# Substitutions in a minibinder against a Bacteroidales DUF5675 protein

A leucine in a loop, just ahead of a helix, lay at the heart of the site on the target, a DUF5675 domain-containing protein from Bacteroidales. All structures and outcomes here came from computation, not measurement.

Target sequence: MKTLTLTRIAKRADYTIGRLEDENGVKICDTLEPTWRDFKGGELKVPRKSAVPEGTYPVVVTKSKKFGKYLPLLVGVPGFEGIRIHSGNTANDTEGCILVGQNLIKGKVLLSRLTLEKLMRLIENEKRIFLTIK

Starting binder: MREYTESERAFLEEFVDAARAILERAGIDRPTGAEFVDALEEALRYIREHFETDLLGVGEEYIRAQRREYQ

Structure prediction before any mutation:
Amino acid sequence: MKTLTLTRIAKRADYTIGRLEDENGVKICDTLEPTWRDFKGGELKVPRKSAVPEGTYPVVVTKSKKFGKYLPLLVGVPGFEGIRIHSGNTANDTEGCILVGQNLIKGKVLLSRLTLEKLMRLIENEKRIFLTIK
Amino acid sequence: MREYTESERAFLEEFVDAARAILERAGIDRPTGAEFVDALEEALRYIREHFETDLLGVGEEYIRAQRREYQ
């Protein structure tokens, strides 16, 4: 069983920066998502522009027809469909999915393809994967 | 420059983007050739430190080509 933790560390008007860690607290990479919403506080989803709710989600690696390759898929995300972890650089590259990379400049994650490859090597052979987003 | 495979081109794109980010953080918007080469070297050190990739040699080759152009 593999457990990953995404900690959201910067919540801005049009993007959210996070830190992805393994079960030992070792940093794997940075993340980028759309705008964080306080769903528990009653904030409503803005379609295609909202980060997914905090929680612990099963993750399965399945082939994405959109991307033509195997990517992590979050299972059972309330109010969202098809939430994956994939490559991209800015909030314009996601409608709710989690982008991975290196936050080397404000509002972006770079080296995103290299970062996704690194993440896939860590998880692709795991039978059970969970992601905690907080 | 030789023809690059798709994987090599993808790597170089991200590599150069990392170098541009280094320049941007340093406040350099119109780098000299030397400044660009220095940023590429820093970007490659970053990639070597954080990733296991077969493509570091491609980055080194690219830096050598840029250094020749700079001279």
């Amino acid at each position: 069983m593999k457990t990953l933790t995404l900690t959201r560390i910067a919540k801005r008007a049009d993007y959210t920066i996070g830190r992805l860690e393994d079960e030992n607290g070792v940093k794997i990479c940075d993340t980028l998502e759309p705008t964080w919403r306080d769903f528990k506080g009653g904030e409503l989803k803005v379609p295609r522009k909202s980060a997914v709710p905090e929680g612990t989600y099963p993750v399965v690696v399945t082939k994405s027809k959109k991307f033509g390759k195997y990517l992590p898929l979050l299972v059972g995300v309330p109010g969202f469909e098809g939430i994956r972890i994939h490559s991209g650089n800015t909030a314009n590259d996601t409608e709710g999915c989690i982008l991975v990379g290196q936050n080397l400049i404000k509002g972006k994650v770079l080296l995103s393809r290299l970062t996704l490859e690194k993440l896939m090597r860590l998880i692709e052979n795991e039978k059970r994967i969970f992601l905690t987003i907080k | 420059m030789r023809e690059y495979t798709e994987s090599e081109r993808a790597f170089l794109e991200e590599f150069v983007d990392a170098a541009r980010a280094i320049l941007e953080r340093a406040g350099i918007d119109r780098p000299t050739g030397a400044e660009f080469v220095d940023a590429l070297e820093e970007a490659l050190r970053y990639i070597r430190e954080h990733f296991e990739t077969d493509l570091l040699g491609v980055g080194e080759e690219y830096i050598r080509a840029q250094r020749r152009e700079y001279q």

That leucine, target Leu111, met Glu14 and Ala18 from the binder's first helix, Tyr46 and Ile47 from its second, and Phe51 from the following loop. The binder had 71 residues, so every higher number below belongs to the target.

## Glutamate 52 to aspartate

Binder loop residue Glu52 hydrogen-bonded through its backbone to target Arg121. With aspartate, predicted binding was essentially unchanged, and the starting design stayed. The bond persisted, probably because it did not involve the shortened side chain.

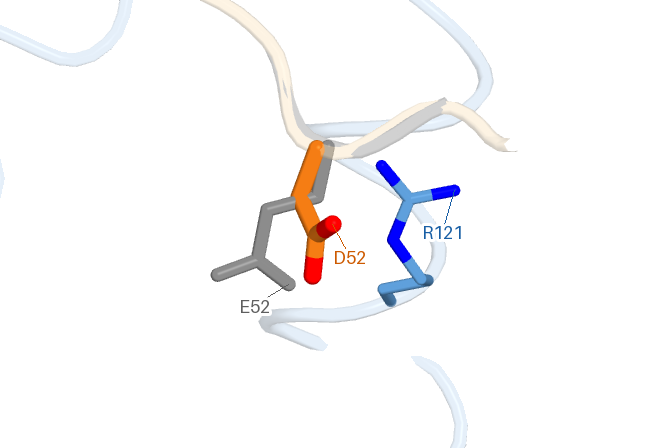
Glutamate 52 to aspartate beside Arg121, with the old side chain gray, the new one orange and target residues blue. Only one of the repeated predictions is pictured each time, with dashes for its possible hydrogen bonds; the text follows the consensus of the predictions, so the two can differ.

## Phenylalanine 51 to aspartate

Phe51 rested against target Gln102, Leu111, Leu114, Thr115 and Lys118. This variant was predicted to bind far worse and was dropped. It could not be placed reliably on the target; a small, charged group presumably could not replace a ring covering largely nonpolar surface.

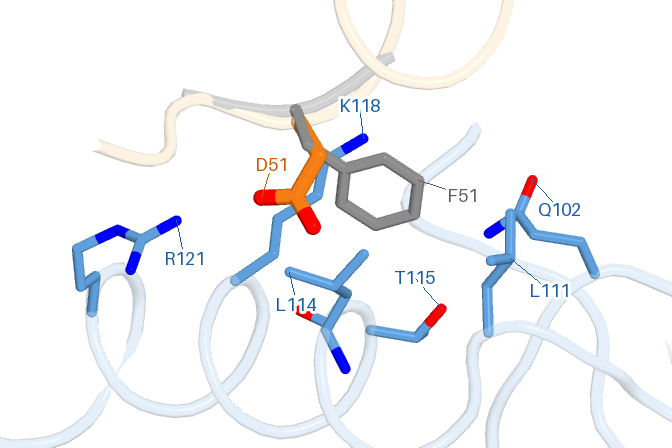
Phenylalanine 51 to aspartate, overlaid on the earlier pose, with target Gln102, Leu111, Leu114, Thr115 and Lys118.

## Alanine 21 to phenylalanine

Ala21, in the first helix, only grazed target Leu104, Ile105 and Leu110. Predicted binding became much weaker, so alanine stayed. The ring reached Ile105, Lys108 and Leu110, and binder Glu13 gained a salt bridge to Arg113, but Ala18, Glu24 and His50 lost their target contacts. The added bulk may have shifted the binder.

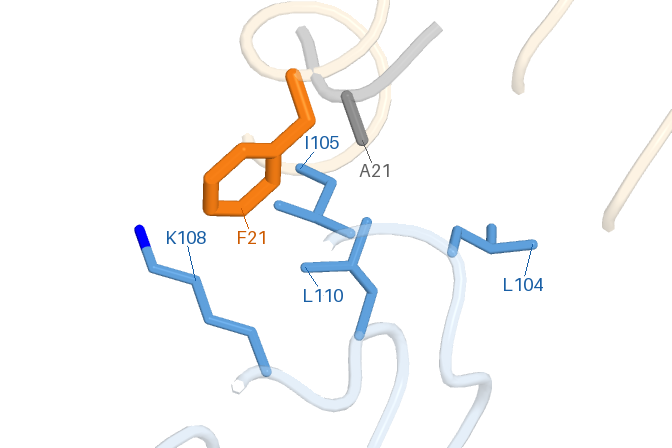
Alanine 21 to phenylalanine among target Leu104, Ile105, Lys108 and Leu110.

## Glutamate 24 to tyrosine, valine 37 to leucine, glutamate 52 to aspartate, glutamine 66 to alanine

Glu24, in the first helix, lay against target Ile105, and Glu52 bonded to Arg121. Val37 and Gln66, in the second and third helices, had no lasting target contact. The variant was predicted to bind better and became the best design so far.

Tyr24 kept the Ile105 contact, Ala21 joined it there, and Asp52 lost the Arg121 bond. An aromatic ring plausibly suited isoleucine better than a carboxylate did, but the gain could not be assigned to one substitution.

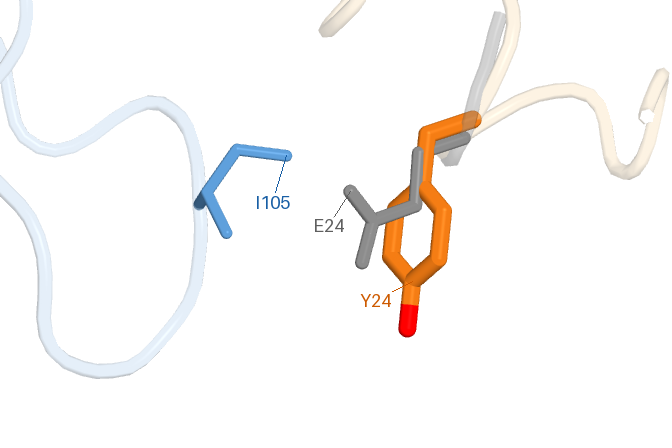
Glutamate 24 to tyrosine beside target Ile105.

## Alanine 10 to valine, glutamate 14 to lysine, alanine 21 to leucine, arginine 25 to alanine

Along the first helix, Ala10 touched target Arg113, Glu14 hydrogen-bonded to the backbone of Ser112, Arg113 and Leu114, Ala21 met Ile105, and Arg25 brushed Leu104 and Ile105. Together the substitutions made predicted binding much weaker, and none was kept. No dependable binding arrangement emerged. Charge reversal at 14 and bulk at 21 were both plausible causes.

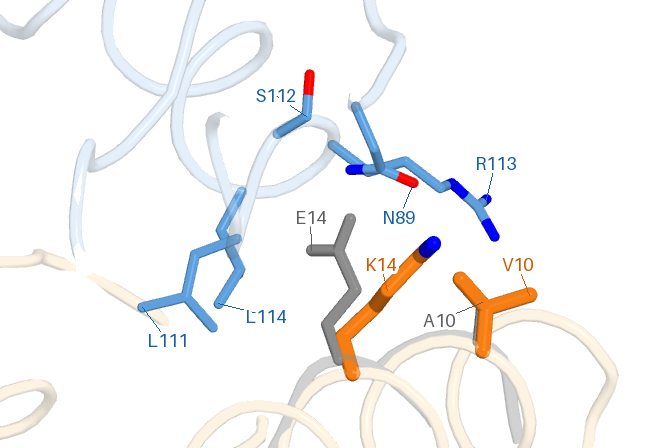
Glutamate 14 to lysine and alanine 10 to valine, overlaid on the earlier pose, near target Asn89 and Leu111 through Leu114.

## Glutamate 14 to lysine

Besides making those hydrogen bonds, Glu14 leaned on target Leu111 and Arg113. With lysine alone, the design was predicted to bind far worse and was discarded. Its placement was again uncertain. Backbone NH groups at the start of a helix welcome a carboxylate, and lysine cannot accept their hydrogen bonds. This loss could have sufficed to explain the preceding variant too.

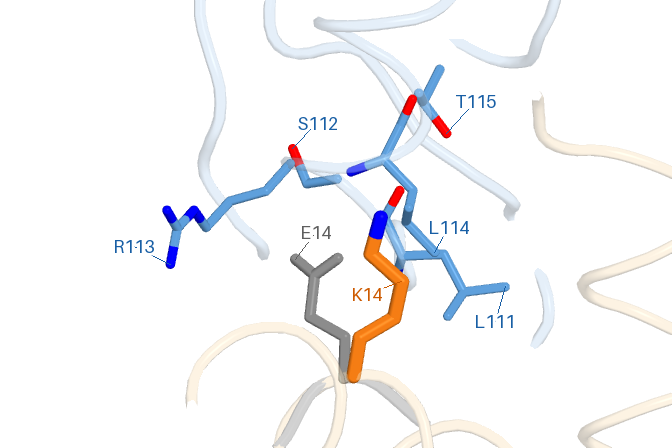
Glutamate 14 to lysine, overlaid on the earlier pose, with target Leu111 through Thr115.

## Alanine 21 to methionine

Ala21 sat against target Ile105. Methionine gave much weaker predicted binding and was not retained. It touched Ile105 and Leu110, while binder Ala18 parted from Leu111, as it had with phenylalanine. Even a flexible side chain seemed too large here.

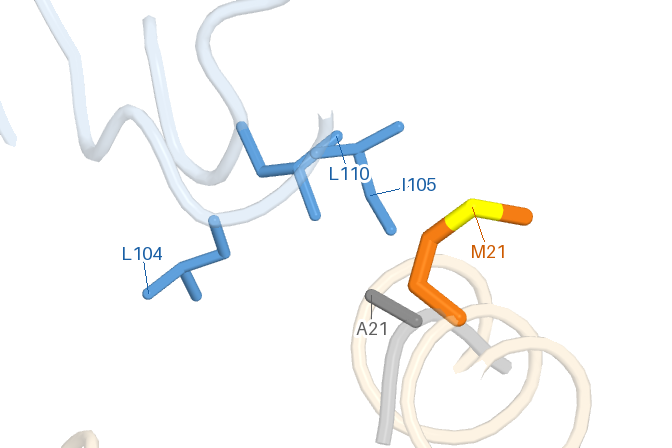
Alanine 21 to methionine near target Leu104, Ile105 and Leu110.

## Threonine 53 to methionine

Thr53, in the binder's loop, made only glancing contact with target Leu114. The variant was predicted to bind much worse and was set aside. Met53 settled against Leu114, so the contacts did not explain the result. Threonine may have helped shape the loop.

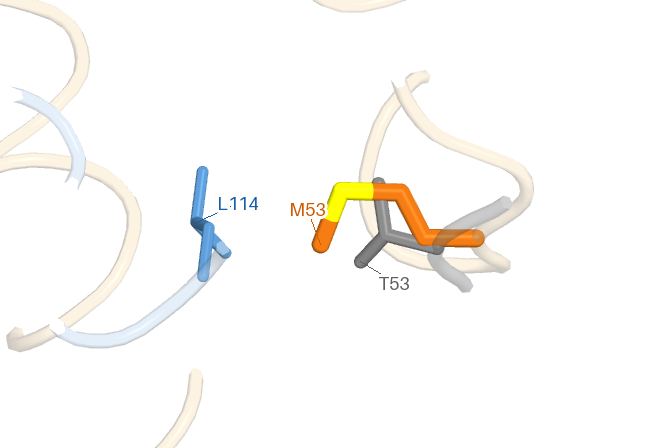
Threonine 53 to methionine beside target Leu114.

## Histidine 50 to arginine

At the end of the second helix, the backbone of His50 hydrogen-bonded to target Lys118. Arginine left predicted binding about level, and histidine stayed. The bond survived, consistent with its needing only the main chain.

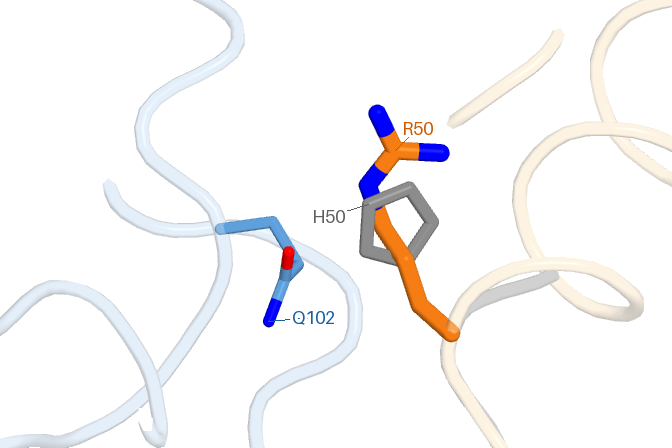
Histidine 50 to arginine near target Gln102.

## Phenylalanine 11 to tyrosine, aspartate 17 to asparagine, tyrosine 24 to arginine, histidine 50 to asparagine

In the first helix, Phe11 touched target Leu114, Asp17 skimmed Leu110 and Tyr24 covered Ile105; farther along, His50 bonded to Lys118. Predicted binding was far weaker, and the set was rejected. The model found no convincing complex. Added polarity at 11 or 24 might have spoiled nonpolar packing, though neither substitution was tested alone.

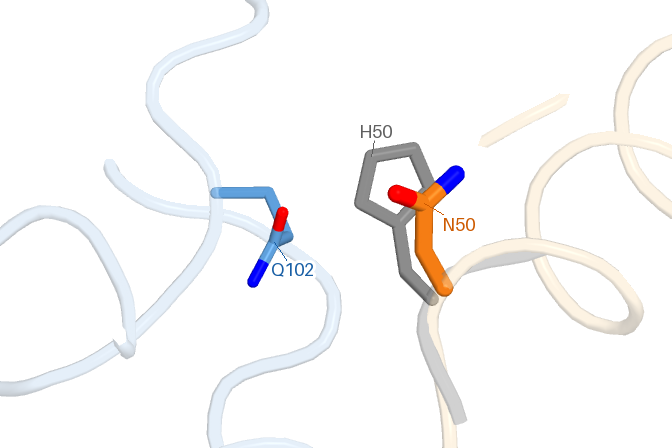
Histidine 50 to asparagine, overlaid on the earlier pose, near target Gln102.

## Alanine 18 to leucine

Ala18 faced target Leu111 from the first helix. Leucine made predicted binding stronger, and this variant became the best design so far. Leu18 still met Leu111, and binder Arg25 now rested on Ile105. The larger hydrophobic side chain probably filled space that alanine had left open.

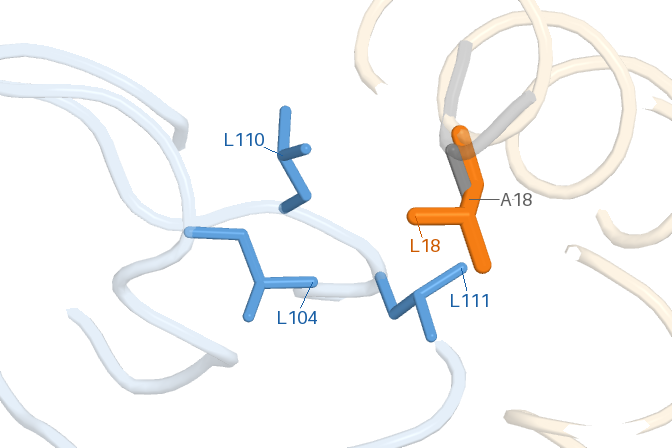
Alanine 18 to leucine among target Leu104, Leu110 and Leu111.

## Glutamate 69 to arginine

Glu69, in the third helix, had no persistent contact with the target. The arginine variant was predicted to bind better and took over as the best design so far. Arg69 made no persistent contact either, leaving the gain unexplained by the interface.

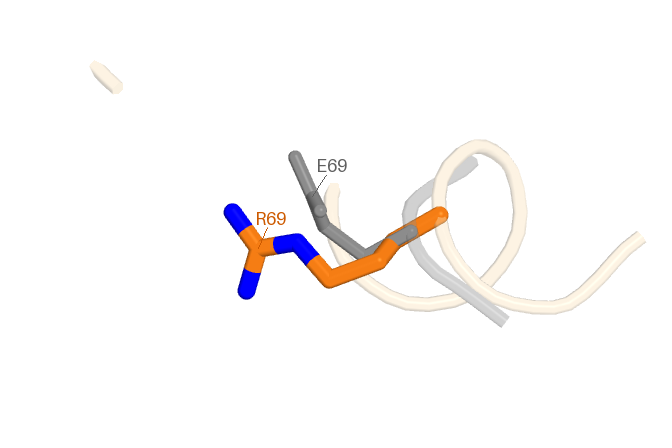
Glutamate 69 to arginine, with no target residue near enough to show.

## Glutamate 13 to glutamine

Glu13, in the first helix, formed a salt bridge with target Arg113 at this stage. Predicted binding hardly moved with glutamine, so glutamate remained. Gln13 had no stable target contact, suggesting that the bridge contributed little.

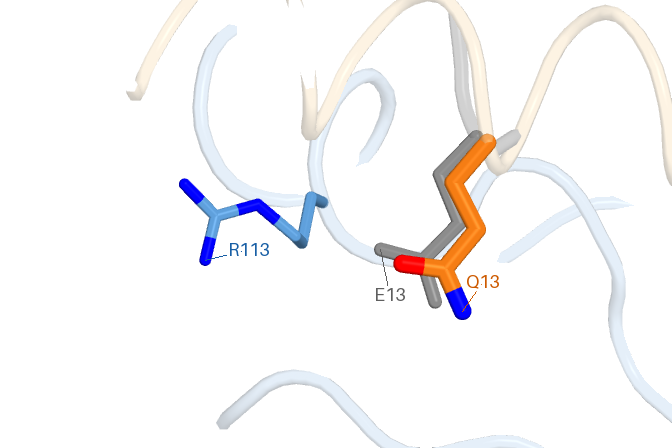
Glutamate 13 to glutamine beside target Arg113.

## Leucine 18 to tyrosine

Leu18 pressed against target Leu111. The tyrosine variant was predicted to bind about equally well and was not adopted. Its ring reached Leu104, Leu110 and Leu111, while binder Arg25 gained contact with Leu104 and Tyr46 lost it. These changes may have offset each other.

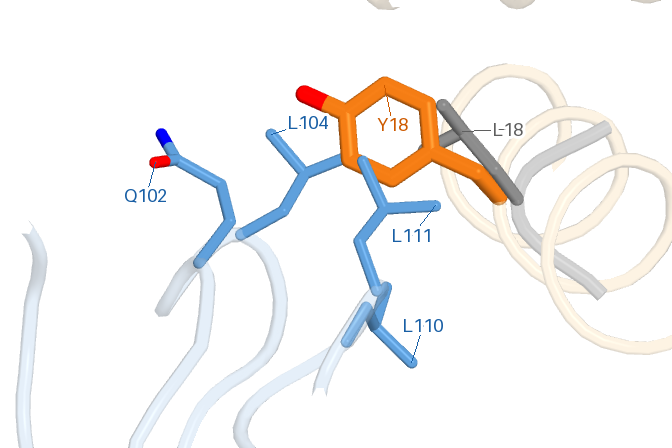
Leucine 18 to tyrosine among target Gln102, Leu104, Leu110 and Leu111.

## Alanine 66 to glutamine

Ala66, in the third helix, lacked any regular target contact. Restoring glutamine made little difference to predicted binding, and alanine was kept. Gln66 also stayed off the target, so this position probably had not driven the earlier combined gain.

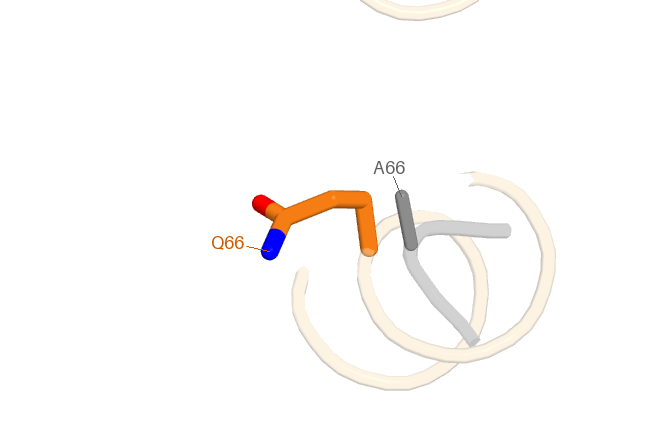
Alanine 66 to glutamine, with no target residue near enough to show.

## Arginine 25 to lysine

Arg25 lay along target Ile105. Predicted binding was similar with lysine, and arginine stayed. Lys25 preserved that contact and added a hydrogen bond to the Leu104 backbone, which perhaps offered little over bonding to water.

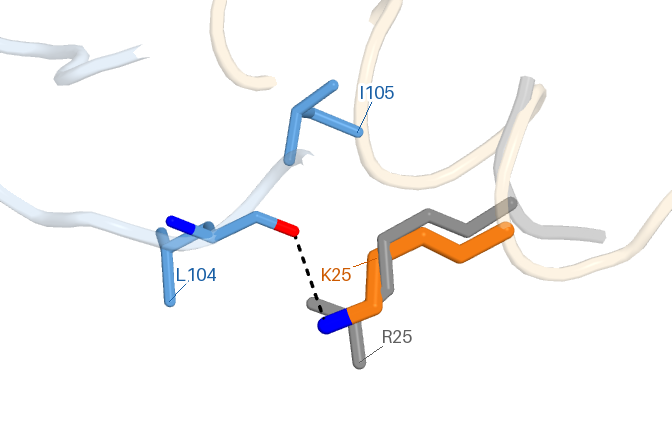
Arginine 25 to lysine near target Leu104 and Ile105.

## Glutamate 14 to lysine, tyrosine 46 to histidine, isoleucine 47 to leucine, phenylalanine 51 to isoleucine

These binder residues all touched target Leu111. Glu14 also bonded to the start of the target helix, Tyr46 met Leu104 and hydrogen-bonded to Gln102, and Phe51 lay along the helix. The variant was predicted to bind far worse and went no further. It had no trustworthy bound position. Lys14 alone could have accounted for that, obscuring the other substitutions' effects.

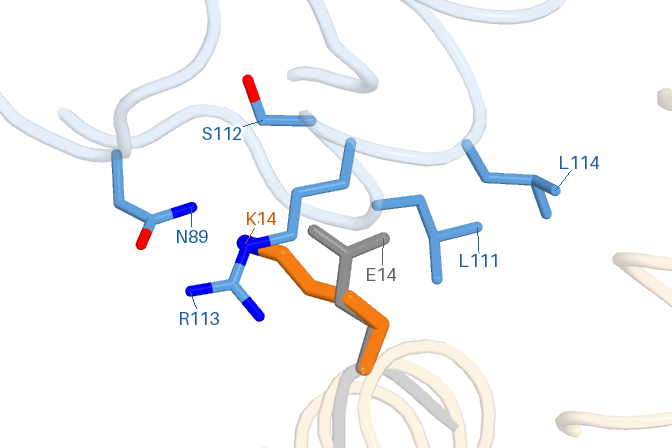
Glutamate 14 to lysine, overlaid on the earlier pose, near target Asn89 and Leu111 through Leu114.

## Phenylalanine 11 to methionine

The Phe11 ring rested on target Leu114. Much weaker predicted binding followed the substitution, and phenylalanine stayed. Met11 scarcely reached Leu114, suggesting that the ring's shape mattered as well as its hydrophobicity.

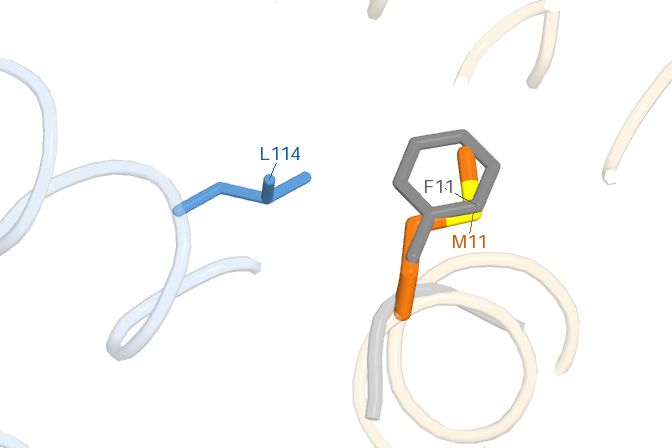
Phenylalanine 11 to methionine beside target Leu114.

## The final design and what the predictions favored

The best design overall carried glutamate 24 to tyrosine, valine 37 to leucine, glutamate 52 to aspartate, glutamine 66 to alanine, alanine 18 to leucine and glutamate 69 to arginine. Its predicted binding was far stronger than the starting design's, with a confidently modelled interface.

Final binder: MREYTESERAFLEEFVDLARAILYRAGIDRPTGAEFLDALEEALRYIREHFDTDLLGVGEEYIRAARRRYQ

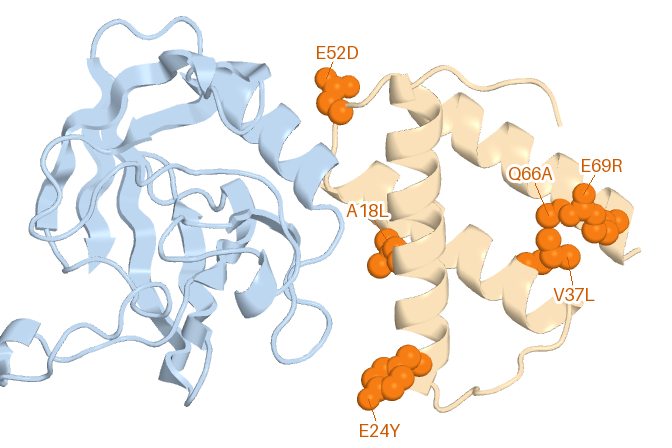
The final complex, with the target pale blue, the binder pale orange and side chains that differ from the start as orange spheres.

The predictions favored a glutamate at binder position 14, capping the target helix at Ser112 through Leu114, surrounded by nonpolar packing. That meant phenylalanines at 11 and 51 against Leu114, and leucine or tyrosine at 18 against Leu111. Tyr46 and Ile47 completed that cluster and Tyr24 covered Ile105, although none was tested alone. Position 21 did best with alanine, while 13, 25, 50 and 52 tolerated the polar replacements tried singly.

The predictions argued against lysine at 14, aspartate at 51, bulk at 21, and methionine at 11 or 53, even where a larger side chain added contacts of its own.